Point mutants of a minibinder against fungal kinesin light chain

Target, kinesin light chain: METRKRKLGDDHPRTLSSMARLAATYSNQGRWEEAEKLEVQVMEIRKTKLGEDHPDTLSSMAHLAATYSDRGRWEEAEKLEVQVMETRKRKLGDDHPRTLSSMTRLAAYSNQGRRKEAEQLEVQMMKTRKTKLGESHPDTLTNHYG

Starting minibinder: MTYDEALERARREGVRSPEAAADIFFEVLAGGDEFYVEFIVDDYSVRFGLDDEEEESIAAPLRERVASGEITAAEALDLIRREFEARR

Backbone model:
């Protein structure tokens, strides 16, 4: 038989805040997969119970975006932070310090993503050049048994 | 320089951390040192997983002390750092 505390513990606001703080501890320890798992859980529960625009939902999205950024997943971080920034602009105004904080994180994530794309293009160009040089087929071109 | 111009500068200069972007905002802010307090507390709160009420409880007293001139923005930064260090 479940107690009232166990039933409330998974979705209760205090429990969700404790889970978010535990995820931050995991991040500080380099336990990135465990941090992400908790952060996604907290965010999804808050979205469902409080709505996508609720300040605590926005806090969860920003926390998860920071975790994605620490893992080099800057496109995913940017996508979440855009939602936070746009919601803050609507609710707090363009020049509110919290809106500006979201803008600075978004700028950082976007710059890192563009740098990653440039590096991937450079690697692809190197692979194309290497393949072209390395796959000349001397044995095939020189006729076998010939 | 306006806020929008500072954001565009951060993008152009390729800054890769929120802290570096915030430094550009400091160069151009005309809105007063209390904006720095709110800005920095939000950045720390994101990393420590604080909810909105927890964040506001830290930021509001410091904003008021900076706005009144009781402490400087630099002193507020030191207090914020100590507050979050104690939460580790």
């Amino acid at each position: 038989m479940e107690t009232r505390k166990r039933k409330l513990g998974d979705d209760h606001p205090r429990t969700l805040s404790s889970m978010a703080r535990l995820a931050a501890t995991y991040s500080n320890q380099g336990r990135w997969e465990e941090a992400e798992k908790l952060e996604v859980q907290v965010m999804e529960i808050r979205k469902t119970k409080l709505g996508e625009d609720h300040p605590d939902t926005l806090s969860s999205m920003a926390h998860l975006a920071a975790t994605y950024s620490d893992r080099g997943r800057w496109e995913e971080a940017e996508k979440l932070e855009v939602q936070v920034m746009e919601t803050r602009k609507r609710k707090l105004g363009d020049d509110h310090p919290r809106t500006l904080s979201s803008m600075t994180r978004l700028a950082a994530y976007s710059n890192q993503g563009r740098r990653k794309e440039a590096e991937q293009l450079e690697v692809q160009m190197m692979k194309t050049r290497k393949t072209k040089l390395g796959e000349s087929h001397p044995d095939t071109l020189t006729n076998h048994y010939g | 320089m306006t806020y929008d111009e500072a954001l565009e500068r951060a993008r152009r200069e390729g800054v890769r951390s929120p802290e570096a972007a915030a430094d550009i905002f400091f160069e151009v802010l005309a809105g007063g040192d209390e904006f720095y307090v709110e800005f920095i507390v939000d950045d720390y709160s994101v990393r420590f997983g604080l909810d909105d009420e927890e964040e506001e409880s830290i930021a509001a007293p410091l904003r008021e002390r900076v706005a009144s001139g009781e402490i400087t923005a630099a002193e507020a930064l030191d207090l914020i750092r100590r507050e979050f260090e104690a939460r580790r």

All structures and outcomes here were predicted by computation, and none was measured.

1. The first mutant was Ser17Thr + Ala21Leu. Binder Ser17, in a loop, grazed target Ala108, while Ala21 in helix 2 rested against target Thr104. Under these edits, predicted binding was essentially unaffected. Neither new residue kept a steady contact, and the backbone hydrogen bond from binder Ala10 to target Asn111 disappeared, suggesting that these contacts contributed little. The starting sequence remained the working design.

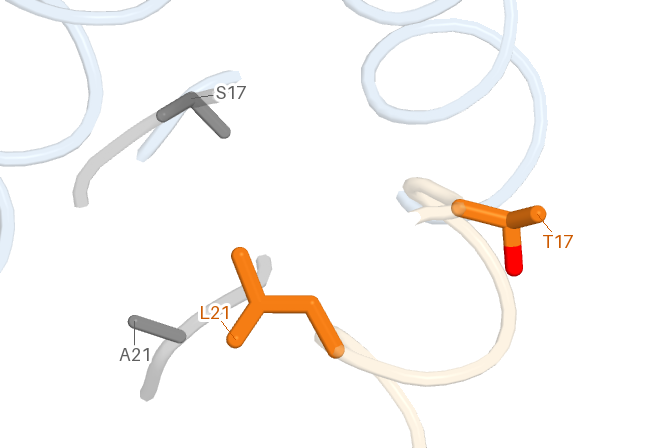
Ser17Thr + Ala21Leu, with the old binder overlaid on the new pose and no target residue in range; close-ups show old side chains in gray, new ones in orange and target residues in blue. These views use one predicted model apiece and draw its polar contacts as dashes; the text follows the consensus of the predictions, so the two can differ.

2. Glu56Pro changed a helix 4 residue that lightly touched target Arg98. Relative to the working design, it made a far poorer predicted binder and was dropped. No reliable pose emerged, so its contacts could not be read. Proline removes the negative charge and cannot donate a backbone hydrogen bond, so it may have disturbed this acidic stretch of helix.

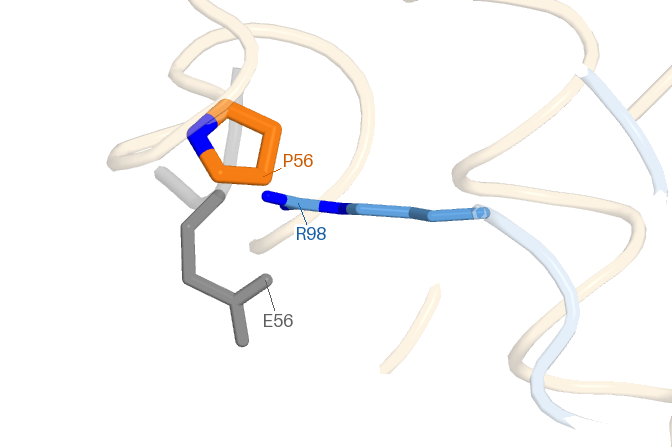
Glu56Pro overlaid on the earlier design's pose, with target Arg98.

3. Gly49Gln added a side chain at a loop position that skimmed target Ala20, Arg21, Ala24 and His63. This mutant was a much weaker binder in the prediction and was discarded. Gln49 lay against target Ala24 and His63, but binder Asp51 lost its hydrogen bond to target Ser17, and binder Arg16 left target Arg115. The loop probably needed glycine's small size or backbone freedom to sit properly.

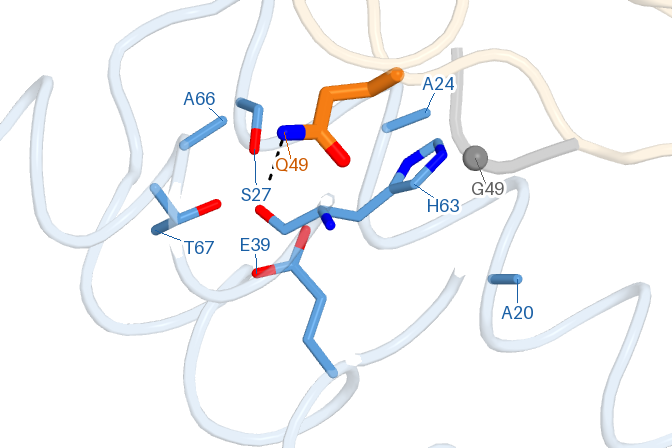
Gly49Gln, with target residues including Ala20, Ala24 and His63.

4. Arg11Val + Asp43Met altered helices 1 and 3. Arg11 had brushed target Ala107, Asn111 and Arg114, and Asp43 had brushed target Ser101 and Arg105. Following these edits, the binder was predicted to bind more strongly, and it became the working design. Met43 packed against target Ser101, Thr104 and Arg105, while Val11 only grazed Asn111. Binder Tyr3 gained a hydrogen bond to target Thr104, although binder Ala21 left that residue and the backbone bonds from Ala10 and Val15 to target Asn111 were lost. Fuller packing by methionine or removal of a positive charge near target Arg114 could have helped, but the edits were not tested separately.

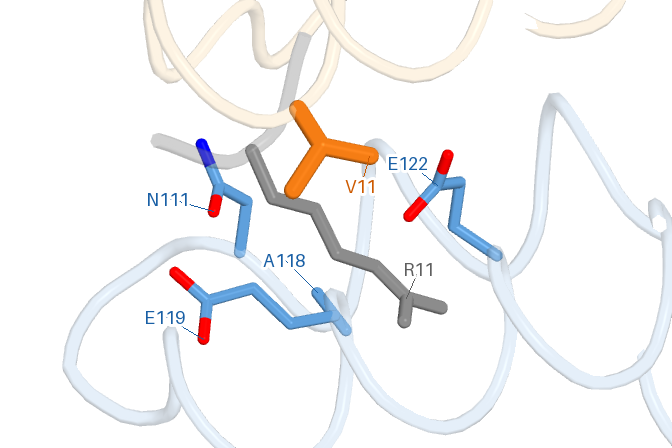
Arg11Val, with the old binder overlaid on the new pose, near target Asn111, Ala118, Glu119 and Glu122.

5. Tyr36Pro replaced a helix 3 residue with no consistent target contact. Upon this edit, the modelled complex formed about as readily, and the working design stayed as it was. Pro36 met target Pro97, but binder Phe35 came away from target Pro97 and Leu100, and binder Glu38 lost its salt bridge to target Arg98. The gain and losses may have cancelled.

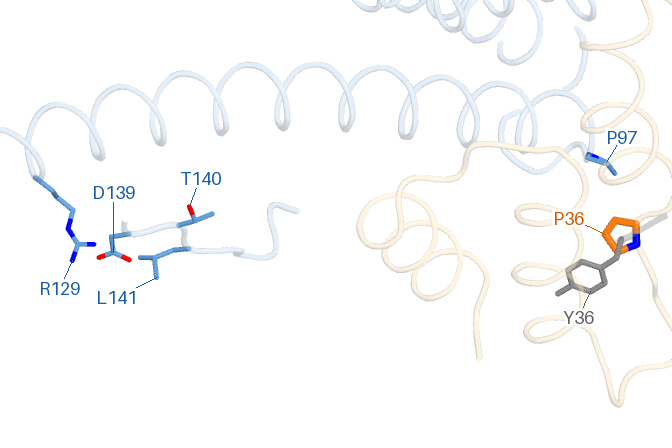
Tyr36Pro, with target residues including Pro97, Thr140 and Leu141.

6. Next came Glu8Lys + Glu56Pro. Glu8 in helix 1 had no lasting target contact, whereas Glu56 now formed a salt bridge with target Arg98. Predicted binding deteriorated versus the working design, and neither edit was kept. Lys8 stayed off the target and Pro56 only grazed Arg98, although binder Asp51 gained a salt bridge to target Arg46. Given mutant 2, the proline was the likelier cause.

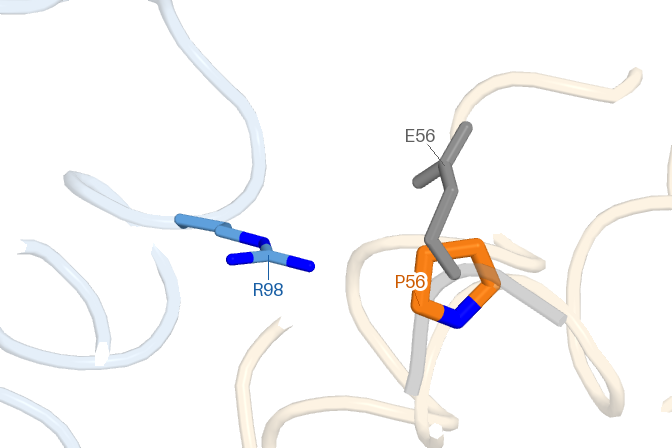
Glu56Pro beside target Arg98.

7. Glu13Val changed a helix 1 residue in marginal contact with target Arg115. Under this edit, computed binding was about the same, so it was not adopted. Val13 made no steady contact, and the glutamate had apparently gained little from the nearby positive charge.

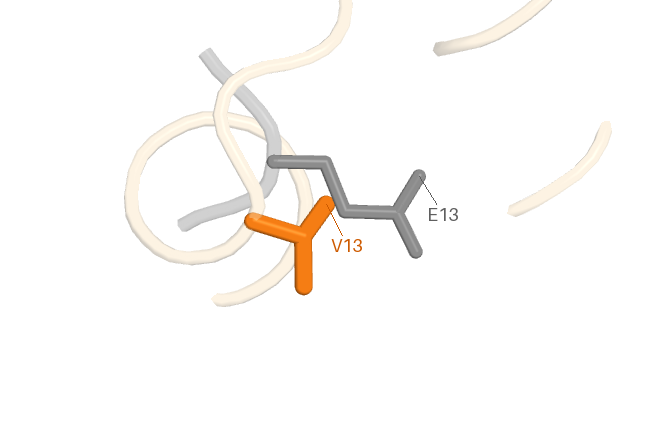
Glu13Val, with the old binder overlaid on the new pose and no target residue close enough to draw.

8. Arg16Gln neutralized a loop residue that lay against target Gln112 and hydrogen-bonded to it. Relative to the working design, it made a better predicted binder and was carried forward. Gln16 only just reached Gln112, and binder Met43 lost contact with target Thr104, so the contacts did not explain the gain. Charge might, since Arg16 had sat near the similarly charged target Arg115 in the starting complex.

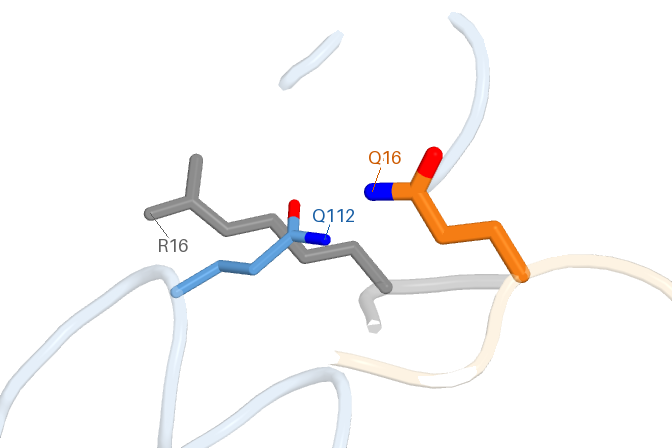
Arg16Gln, with the old binder overlaid on the new pose, beside target Gln112.

9. Asp42Lys reversed a charge in helix 3. Asp42 formed salt bridges with target Arg88 and Arg105, hydrogen-bonded to Ser101, and pressed against Arg98 and Ser101. As a variant of the working design, this was a far weaker predicted binder and was rejected. It could not be placed on the target with confidence. A lysine among three arginines would be expected to turn attraction into repulsion.

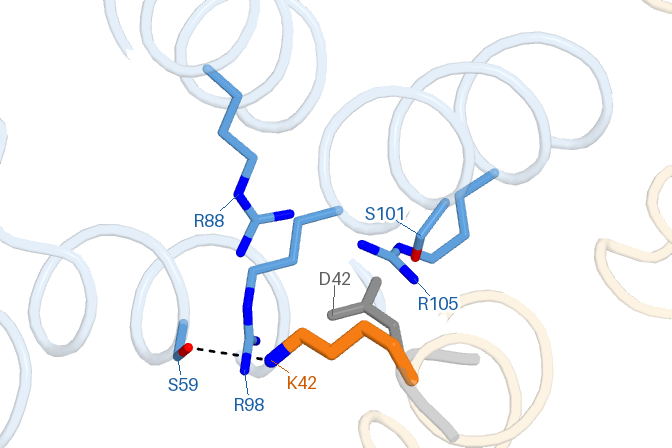
Asp42Lys, with target Ser59, Arg88, Arg98, Ser101 and Arg105.

10. Gly31Arg introduced a long, charged side chain at a loop position with no regular target contact. Following the edit, the binder was expected to bind about as strongly as before, and Gly31 was retained. Arg31 formed a salt bridge with target Asp95, and the pose shifted. An exposed ion pair competes with water, which may be why it brought no clear benefit.

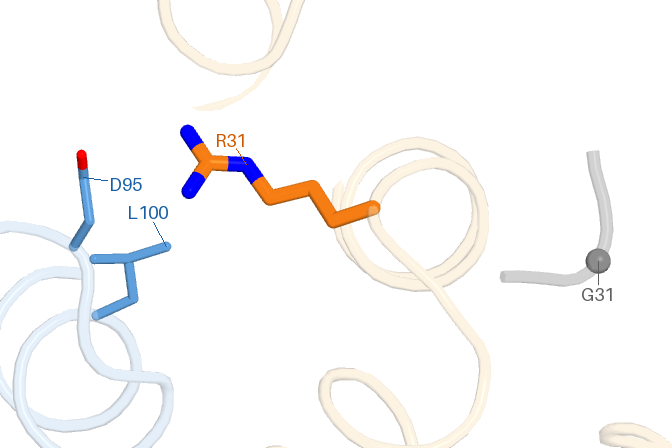
Gly31Arg, with the old binder overlaid on the new pose, near target Asp95 and Leu100.

11. Glu38Asp shortened a helix 3 side chain that lay against target Pro97 and Arg98 and formed a salt bridge with the latter. The complex was predicted to form just as readily, and the edit was not kept. Asp38 still touched Pro97 but lost Arg98, and binder Glu55 stopped packing against that arginine. Other acidic binder residues around Arg98 probably made this bridge dispensable.

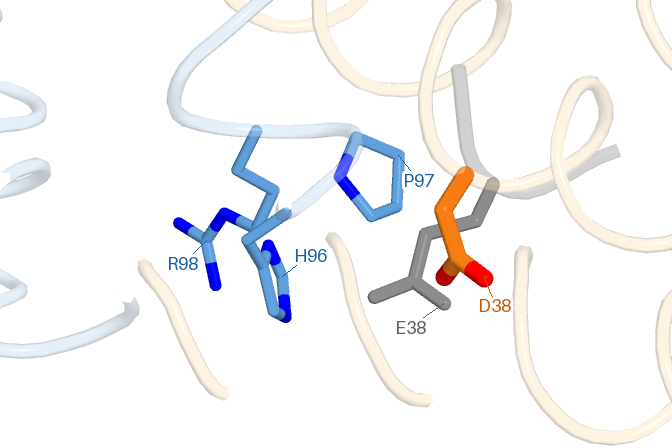
Glu38Asp, with target His96, Pro97 and Arg98.

12. Glu55Gln removed the charge from a helix 4 residue that both packed against target Arg98 and formed a salt bridge with it. Predicted binding held steady, leaving the working design unchanged. Gln55 hydrogen-bonded to target Ser59 instead, and binder Leu50 settled against target Arg21. Those contacts may have compensated, and again a single bridge to Arg98 seemed replaceable.

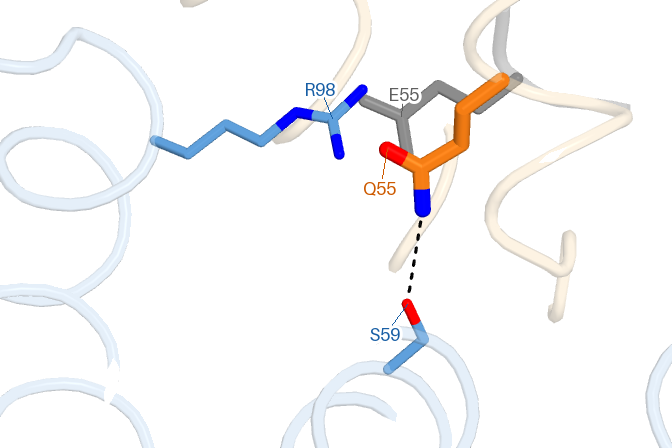
Glu55Gln, with target Ser59 and Arg98.

13. Val46Met lengthened a helix 3 side chain that sat against target Ala62 and Arg105. Under this edit, modelled binding was worse, so valine stayed. Met46 touched the same two residues, while binder Glu55 lost its packing against target Arg98. The longer, more flexible chain found no new partners and perhaps crowded a space that valine already filled.

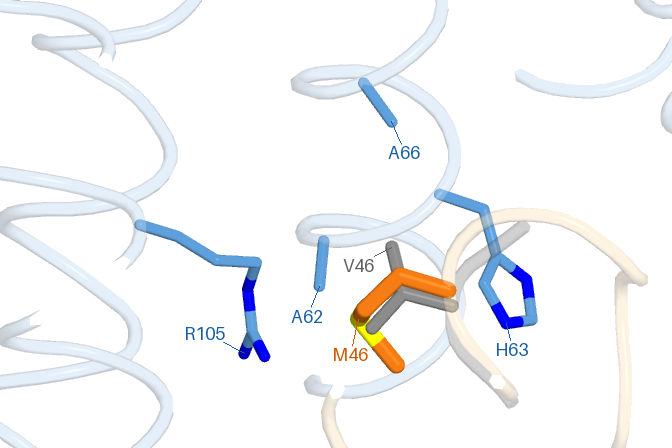
Val46Met, with target Ala62, His63, Ala66 and Arg105.

14. Val11Leu + Phe39Thr changed two hydrophobic residues. In the working design, Val11 now lay against target Ala107, Asn111, Glu122 and Met125, with a backbone hydrogen bond to Asn111. Phe39 in helix 3 covered target Leu100, Ser101 and Thr104. The pair made a much poorer predicted binder and was set aside. Leu11 kept only Ala107, while Thr39 touched Pro97, Leu100 and Ser101 and hydrogen-bonded to the Pro97 backbone. Binder Met43 left target Arg105, and the salt bridge from binder Glu56 to target Arg98 broke. New contacts from binder Gln16, Tyr36 and Asp42 did not make up the difference. Losing the aromatic ring, a poorer fit at position 11, or both could have been responsible.

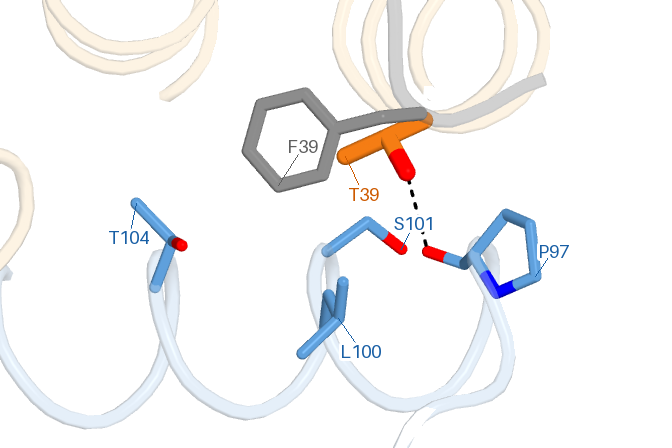
Phe39Thr, with target Pro97, Leu100, Ser101 and Thr104.

15. Arg63Lys swapped one basic residue for another at a helix 4 position with no stable target contact. This mutant was a stronger predicted binder and became the working design. Lys63 also stayed off the target, though binder Leu50 gained packing against target Arg21. Any effect was presumably indirect, and that contact was an incomplete explanation, since it had also appeared in mutant 12 without a gain.

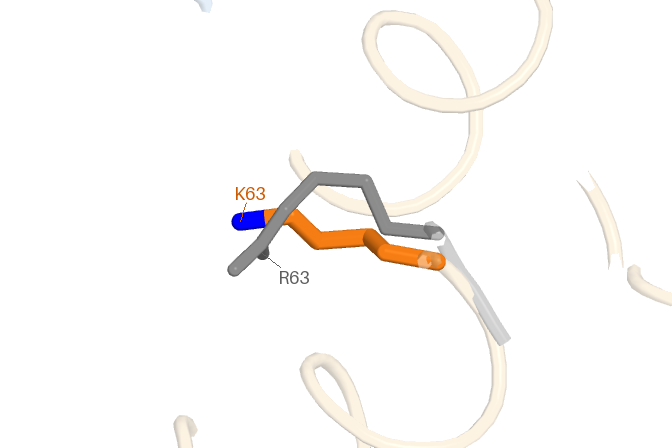
Arg63Lys, with no target residue close enough to draw.

16. Gln16Arg restored the original loop residue where Gln16 now hydrogen-bonded to target Ser69. Following the reversal, the binder was predicted to bind more weakly, so glutamine was kept. Arg16 made a backbone hydrogen bond to target Gln112 and lay against Gln112 and Arg115, bringing two positive charges together. Binder Val11 also lost packing with target Asn111, as did binder Leu50 with target Arg21. The result agreed with mutant 8 and was consistent with charge repulsion.

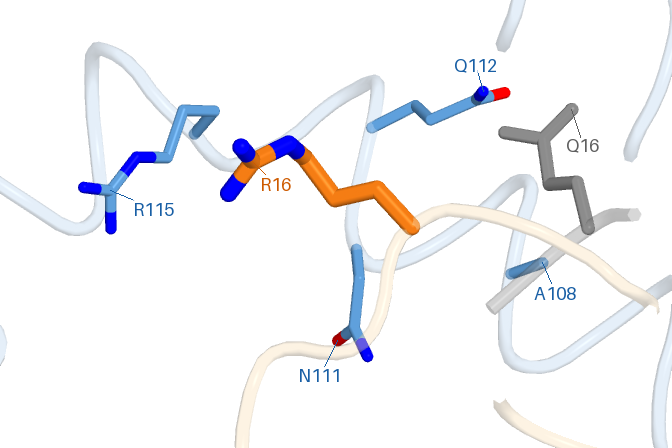
Gln16Arg, with the old binder overlaid on the new pose, near target Ala108, Asn111, Gln112 and Arg115.

17. Ala10Met + Gln16Arg combined a change at a helix 1 alanine that had no steady contact with replacement of the glutamine bonded to target Ser69. Upon these edits, the complex formed less readily in the prediction, and both were dropped. Met10 packed against target Thr104, Ala107 and Ala108, and Arg16 against Gln112. Binder Phe39 and Met43 reached target Thr104, and binder Gly14 made a backbone bond to Gln112, but Val11 left target Ala107 and Leu50 left target Arg21. The extra packing apparently failed to offset the arginine, although Met10 was never tested alone.

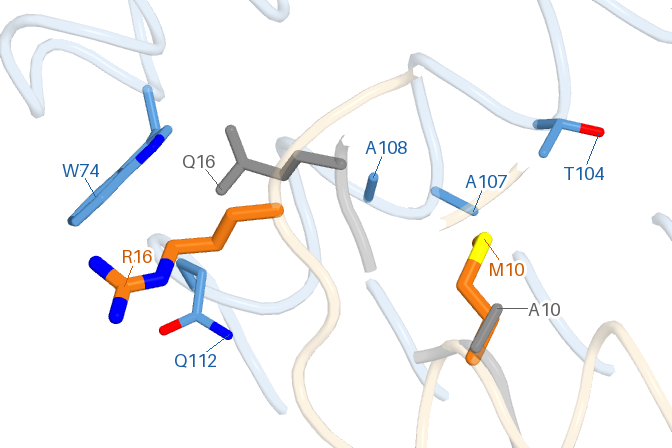
Ala10Met + Gln16Arg, with the old binder overlaid on the new pose, near target Thr104, Ala107, Ala108 and Gln112.

18. Gly31Pro changed the loop glycine, which still had no regular target contact. Computed binding deteriorated versus the working design, and the edit was not taken up. Pro31 made no steady contact either. Binder Phe39 gained target Thr104, but binder Val11 lost both its packing and its backbone hydrogen bond with target Asn111. Since arginine had been tolerated here, proline's restricted backbone was a likelier problem than size.

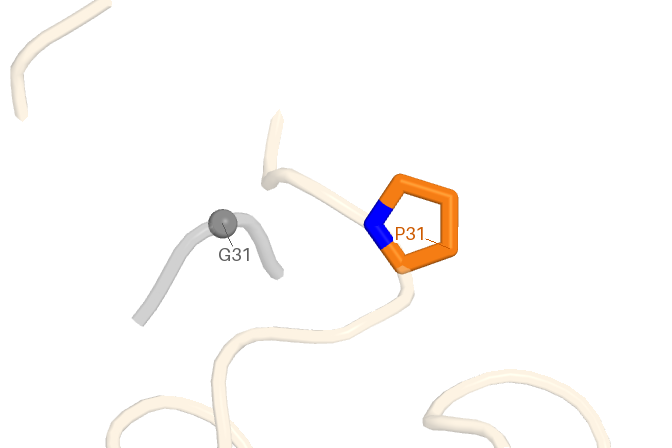
Gly31Pro, with no target residue close enough to draw.

The best design overall was mutant 15, carrying Arg11Val + Arg16Gln + Asp43Met + Arg63Lys. It was predicted to bind far better than the start, with a confidently modelled interface.

Final minibinder: MTYDEALERAVREGVQSPEAAADIFFEVLAGGDEFYVEFIVDMYSVRFGLDDEEEESIAAPLKERVASGEITAAEALDLIRREFEARR

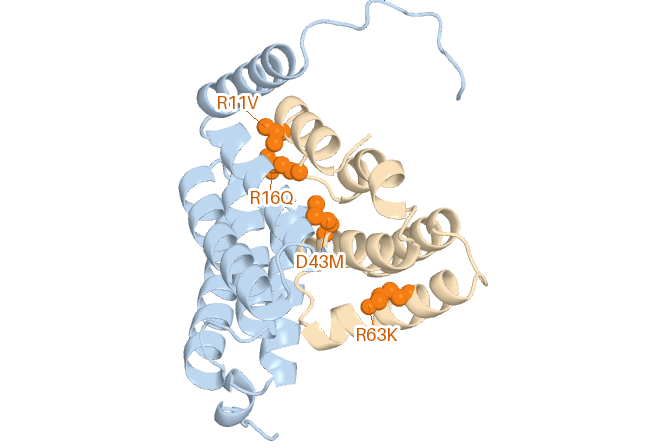
The whole final complex, with the target in pale blue, the binder in pale orange and the side chains that differ from the start as orange spheres.

On this target, the predictions favor an acidic surface facing the arginines. Binder Asp42 was central, pairing with target Arg88 and Arg105. Binder Glu38, Asp52, Glu55 and Glu56 surrounded target Arg98, though the bridge from either position 38 or 55 could be spared. Further salt bridges joined binder Glu54 to target Arg21 and binder Arg47 to target Asp70.

Alongside the charges, the predictions favor well-fitted hydrophobic packing. Binder Tyr3, Phe25, Phe35 and Phe39 covered the target's Pro97 to Thr104 stretch, Met43 lay against target Ser101 and Arg105, and compact valines at 11 and 46 met target Ala107 and Ala62, respectively. The evidence for Val11, Phe39 and Met43 came from paired edits and is less certain. The models also prefer neutral glutamine at binder position 16, glycine at 49 and, for unclear reasons, lysine at 63.

The changes they disfavor are positive charge at binder positions 16 and 42, methionine at 46, glutamine at 49, and proline at 31 or 56.